The target was a STAS/SEC14 domain-containing protein from Hymenobacter, possibly a single domain of it.

Target sequence: MIPTPPLPLLQLTPRPDLGILMGRWGFQPGPAQLPAAYEELARVGLREKCCFWLQDIRRRTLNDPQTTQWLLTDFFPDMAAQLGARLCVAYLVGPDLHQQIVTGPAFAPIDSYTGQPFVVGFFGDEGEAISWLTAQQEAAHP

Starting nanobody (VHH), numbered sequentially along the chain: QVQLVESGGGLVQAGGSLRLSCAASGSISSTYLEGWYRQAPGKQRELVAAIILGTIIYYADSVKGRFTLSRDNAKNTVYLQMNSLKPEDTAVYYCNVFKRRSYWGQGTQVTVSS

All structures and binding outcomes here were computed, not measured.

## Step 1: K99S

Binding was evaluated for K99S in CDR3, which was predicted neither to help nor to hurt. Lysine and serine both hydrogen-bonded to target W70 through their backbone, which probably explains why the side chain mattered little. The starting design remained the incumbent.

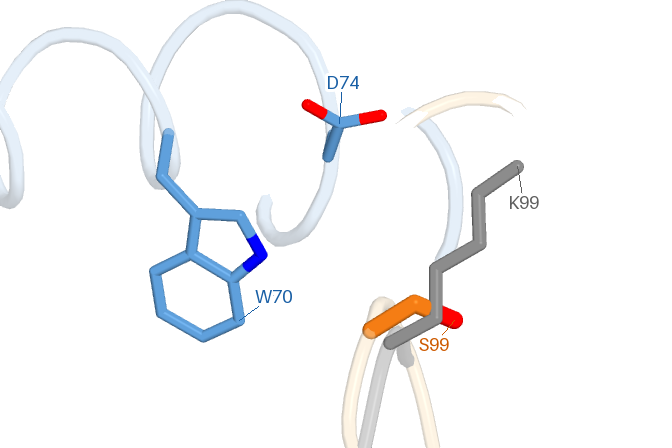
K99S is shown with target W70 and D74, with the old side chain in gray, the new one in orange and target residues in blue. Dashes in these pictures mark polar contacts in a single prediction; only those that persist from model to model count as bonds in the text.

## Step 2: Y58E

With Y58E in CDR2, the binder was predicted to grip the target better. Tyrosine had rested against target A32, whereas glutamate only grazed P31 and A32. Binder L33 took up contact with target A32 as framework L47 gave it up. These small shifts did not clearly explain the gain, but the variant became the incumbent.

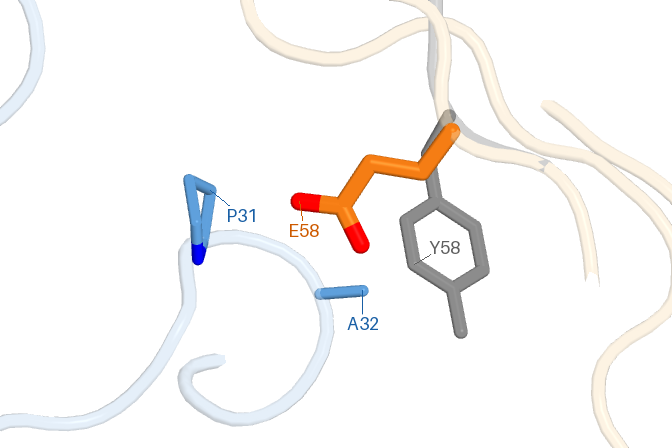
Y58E is shown with target P31 and A32.

## Step 3: L53F

The computed binding call for L53F in CDR2 was a gain. Leucine had lain against target Q66 and T67. Phenylalanine kept those contacts and also reached W70, suggesting that its broad nonpolar ring covered this helical surface more fully. The substitution was carried forward.

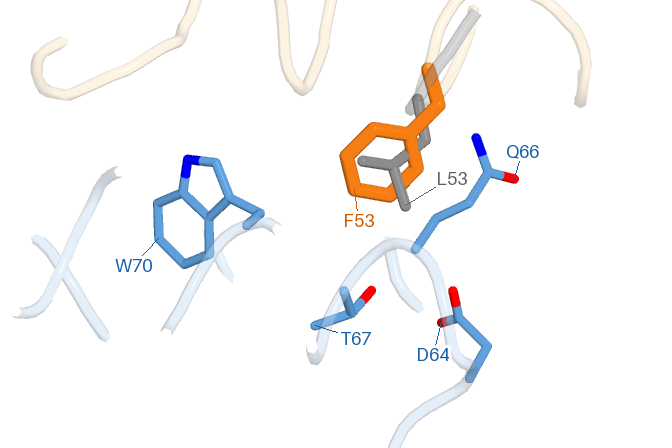
L53F is shown with target D64, Q66, T67 and W70.

## Step 4: Y32M

Y32M in CDR1 was worth a look, because it severely impaired predicted binding. Tyrosine had nestled among target P31, L34, P35, T67 and W70 while hydrogen-bonding to the P31 backbone. Methionine still met L34, P35 and W70, but lost the rest, including the hydrogen bond. Hydrophobic contact alone seemed insufficient, and the incumbent stayed.

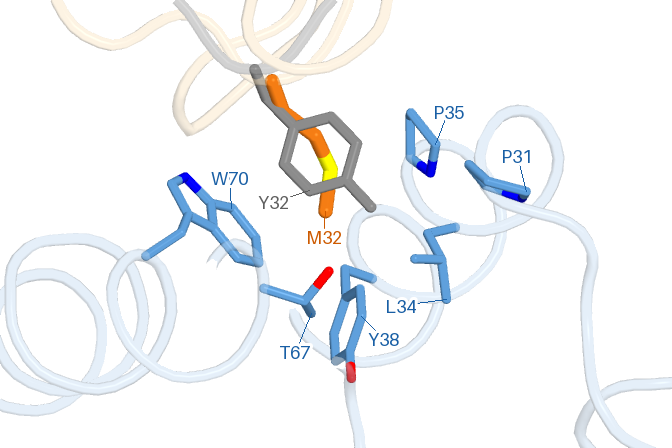
Y32M is shown with target P31, L34, P35, Y38, T67 and W70.

## Step 5: Y32M and F98Y

Binding was evaluated for Y32M together with F98Y in CDR3, a pair predicted to hurt it greatly. In the incumbent, binder F98 lay against target P35, E39 and W70, sharing P35 and W70 with binder Y32. The variant had no reliable modelled placement and was dropped. Since Y32M was already very damaging alone, the effect of F98Y remained unknown.

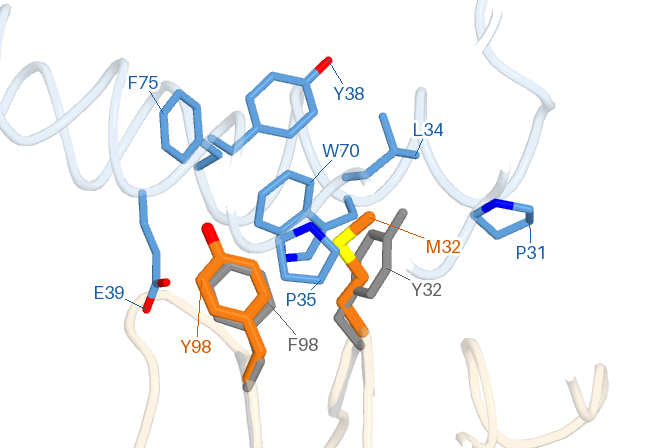
Y32M and F98Y are shown with target P31, L34, P35, Y38, E39, W70 and F75.

## Step 6: Y32I

With Y32I, the binder's predicted grip was far worse. No dependable binding arrangement emerged, so the new contacts could not be read. Short, branched isoleucine presumably could replace neither the tyrosine ring against target P35 and W70 nor its hydrogen bond to P31. The incumbent kept Y32.

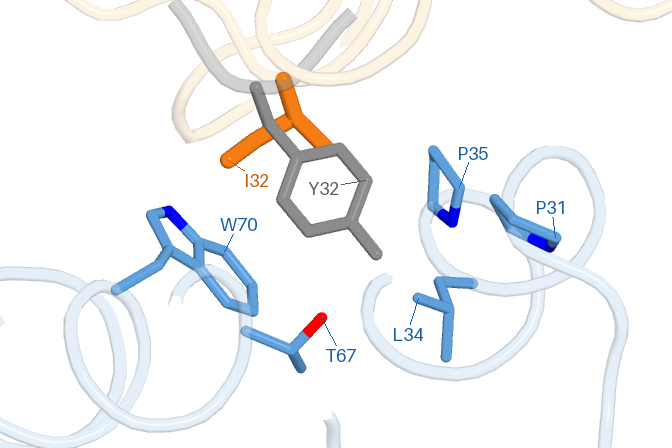
Y32I is shown with target P31, L34, P35, T67 and W70.

## Step 7: E58D

The computed binding call for E58D was essentially no change. Glutamate had touched target P31, while the shorter aspartate merely brushed A32. Elsewhere, binder R100 gained a salt bridge to target D78, without a net benefit. The length of the acidic side chain appeared unimportant, and the incumbent retained E58.

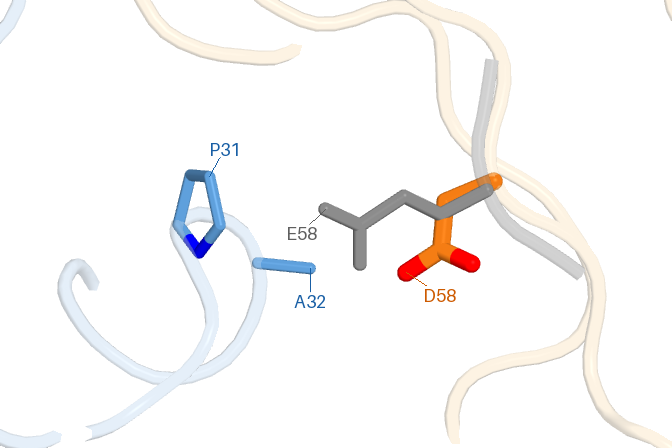
E58D is shown with target P31 and A32.

## Step 8: L33F and F98A

Pairing L33F in CDR1 with F98A merited a look, because it sharply impaired predicted binding. Binder L33 had contacted target A32 and P35, and binder F98 had covered P35, E39 and W70. The variant could not be placed with confidence. Crowding at position 33 or a cavity at 98 could have been responsible, but neither substitution was tested alone. Both were discarded.

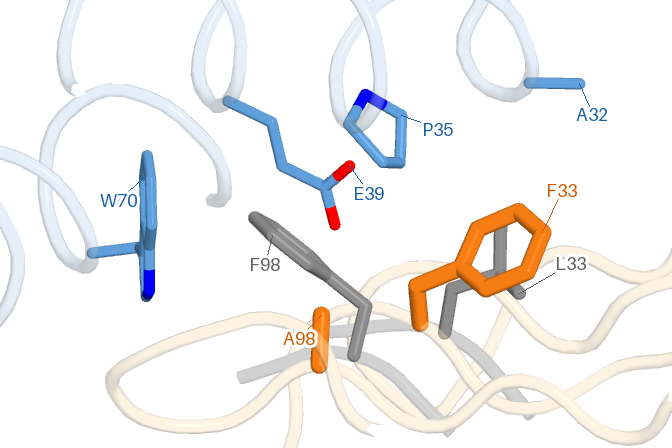
L33F and F98A are shown with target A32, P35, E39 and W70.

## Step 9: F53I

Binding was evaluated for F53I, which was predicted to hurt it. Isoleucine held on to target Q66 and T67 but fell short of W70, much as the original leucine had. This supported the idea that phenylalanine's reach was useful, and F53 stayed.

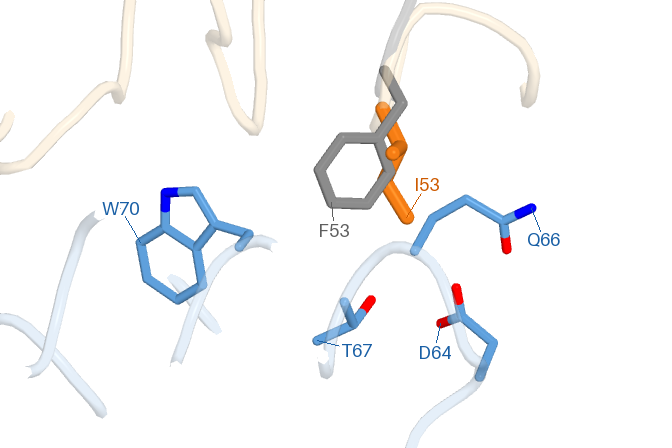
F53I is shown with target D64, Q66, T67 and W70.

## Step 10: F98H

With F98H, the binder was expected to hold the target far less well. Phenylalanine's contacts with target P35, E39 and W70 gave way to a complex too uncertain to interpret. Histidine is also aromatic, but its polar ring may have been a poor match for the proline and tryptophan surfaces. The incumbent was unchanged.

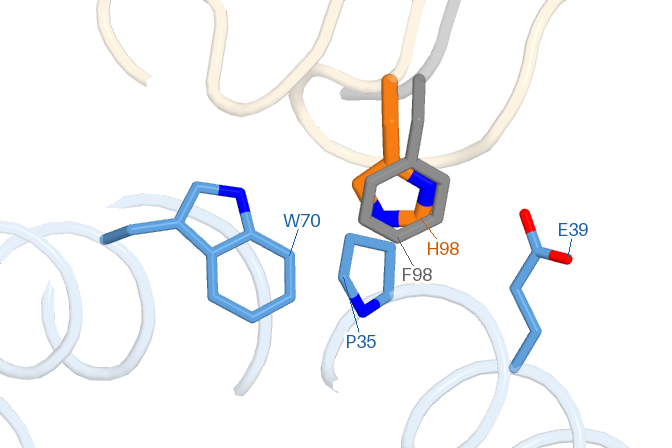
F98H is shown with target P35, E39 and W70.

## Step 11: I56S and E58Y

The computed binding call for I56S with E58Y, both in CDR2, was a gain. Neither isoleucine nor serine at 56 made lasting contact with the target. The restored Y58 leaned on target A32, where glutamate had touched P31. Binder L47 again replaced L33 against target A32, and binder K99 met target D74.

Both substitutions entered the incumbent, though neither could be credited alone. Removing Y58 had been favorable earlier, so the pair did not establish a preference for tyrosine.

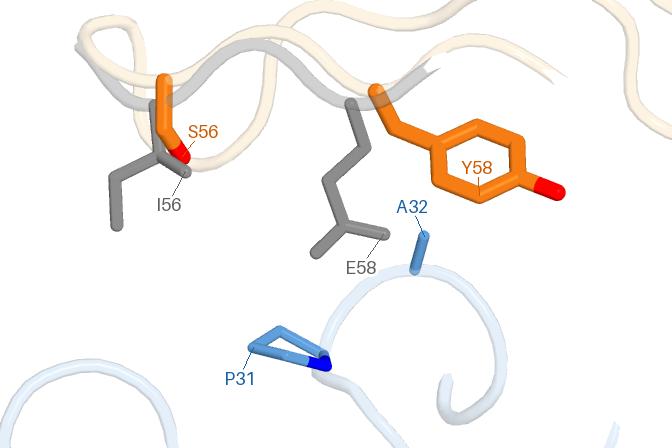
E58Y and I56S are shown with target P31 and A32.

## Step 12: F53D

F53D was of interest because it drastically impaired predicted binding. Phenylalanine had spanned target Q66, T67 and W70, whereas the aspartate variant found no convincing position on the target. A small, charged side chain probably gave up nonpolar contact and was costly to shield from water. F53 was retained.

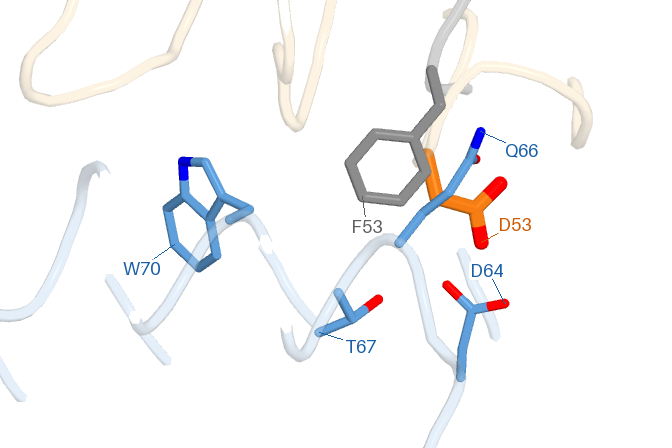
F53D is shown with target D64, Q66, T67 and W70.

## Step 13: Y32L

Binding was evaluated for Y32L, which was predicted to hurt it badly. Leucine touched target L34, P35 and W70, but lost tyrosine's hydrogen bonds to T67 and the P31 backbone. Binder I52 also shifted from target A32 to P31. As with methionine and isoleucine, a nonpolar side chain seemed unable to replace a ring tipped with a hydroxyl. The incumbent stood.

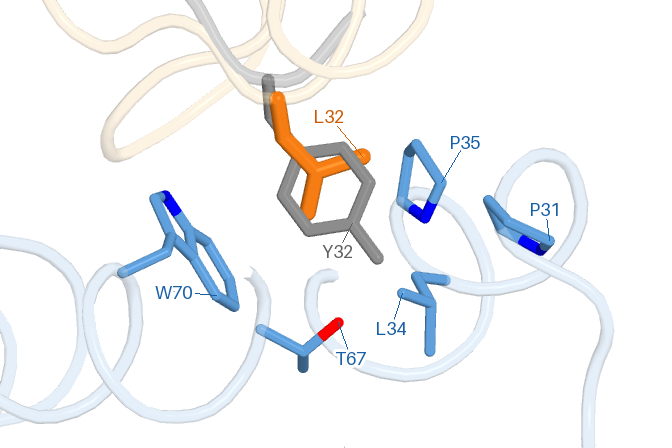
Y32L is shown with target P31, L34, P35, T67 and W70.

## Step 14: F98N

With F98N, the modelled grip was worse. Asparagine hydrogen-bonded to target E39 but abandoned P35 and W70, and the binder shifted. Binder Y32 lost its hydrogen bonds to target P31 and T67 and moved against Y38 and E39, while binder S30 met target D74. The new polar contact apparently did not make up for the displaced anchor, and the variant was set aside.

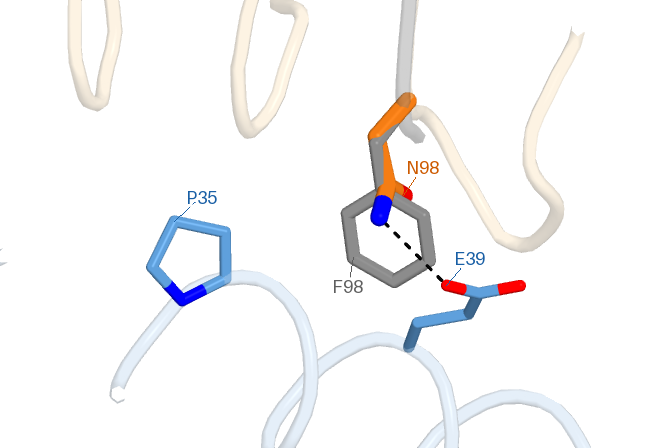
F98N is shown with target P35 and E39, with the old binder laid onto the new pose.

## Step 15: F53Y

The computed binding call for F53Y was a loss. Tyrosine stayed against target Q66 and T67 and added hydrogen bonds to the side chain and backbone of T67, but no longer touched W70. Satisfying the hydroxyl may have drawn the ring out of a better position. The incumbent kept phenylalanine.

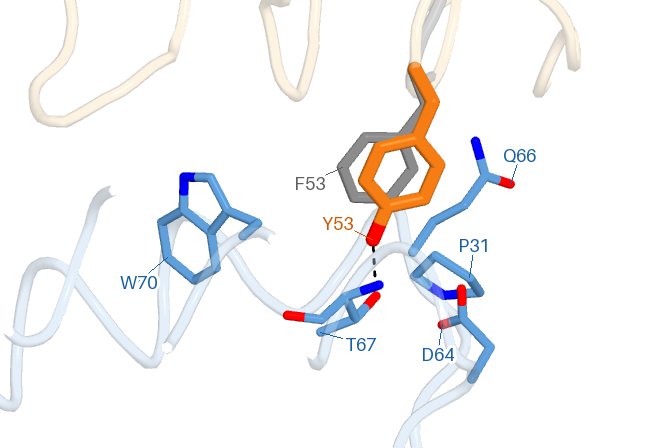
F53Y is shown with target P31, D64, Q66, T67 and W70.

## Step 16: F98V

F98V deserved a look, because it improved predicted binding. Valine preserved the contacts with target P35 and W70 while releasing E39. Binder R101 gained a salt bridge to target D78 and contact with Q82, and binder S102 settled against target E39, though it lost its backbone hydrogen bond there. Binder F53 and K99 lost touch with target W70 and D74, respectively.

A smaller side chain that was still hydrophobic may have let CDR3 seat more favorably. This variant became the incumbent.

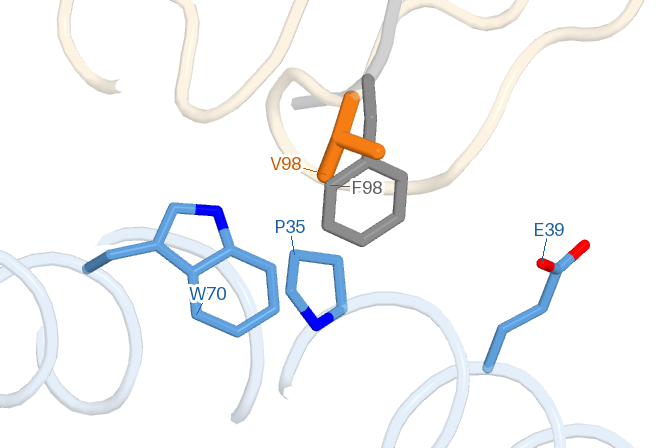
F98V is shown with target P35, E39 and W70.

## The resulting design

The best design carried L53F, I56S and F98V, with position 58 back at its original tyrosine. It was predicted to bind far better than the start, with a confidently modelled interface.

Final sequence: QVQLVESGGGLVQAGGSLRLSCAASGSISSTYLEGWYRQAPGKQRELVAAIIFGTSIYYADSVKGRFTLSRDNAKNTVYLQMNSLKPEDTAVYYCNVVKRRSYWGQGTQVTVSS

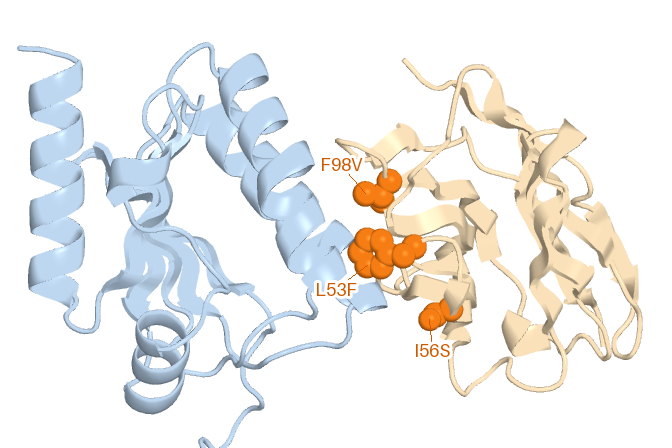
The whole final complex is shown with the target in pale blue, the binder in pale orange and the side chains that differ from the start as orange spheres.

## What this target wants

The predictions favored a binder anchored on the helical surface around target P31, P35, T67 and W70. Binder position 32 called for tyrosine, with its ring against nonpolar surface and its hydroxyl available to T67 and the P31 backbone. Position 98 favored a hydrophobic side chain against target P35 and W70, with valine ahead of phenylalanine. Position 53 favored phenylalanine over target Q66 and T67, although its reach to W70 did not persist in the final model.

Around this core, binder L47, I52 and Y58 covered target A32, and Y58 hydrogen-bonded to Q33. The acidic flank drew basic and polar partners: binder R100 and R101 lay against target D74 and D78, while binder S102 and W104 hydrogen-bonded to target E39. Those flanking residues were never substituted, so their importance was only inferred. Binder positions 56, 58 and 99 appeared more tolerant.

The predictions argued against aliphatic replacements at binder position 32, histidine or asparagine at 98, and isoleucine, aspartate or tyrosine at 53. At both 53 and 98, adding hydrogen bonds at the expense of nonpolar contact was predicted to be a poor trade.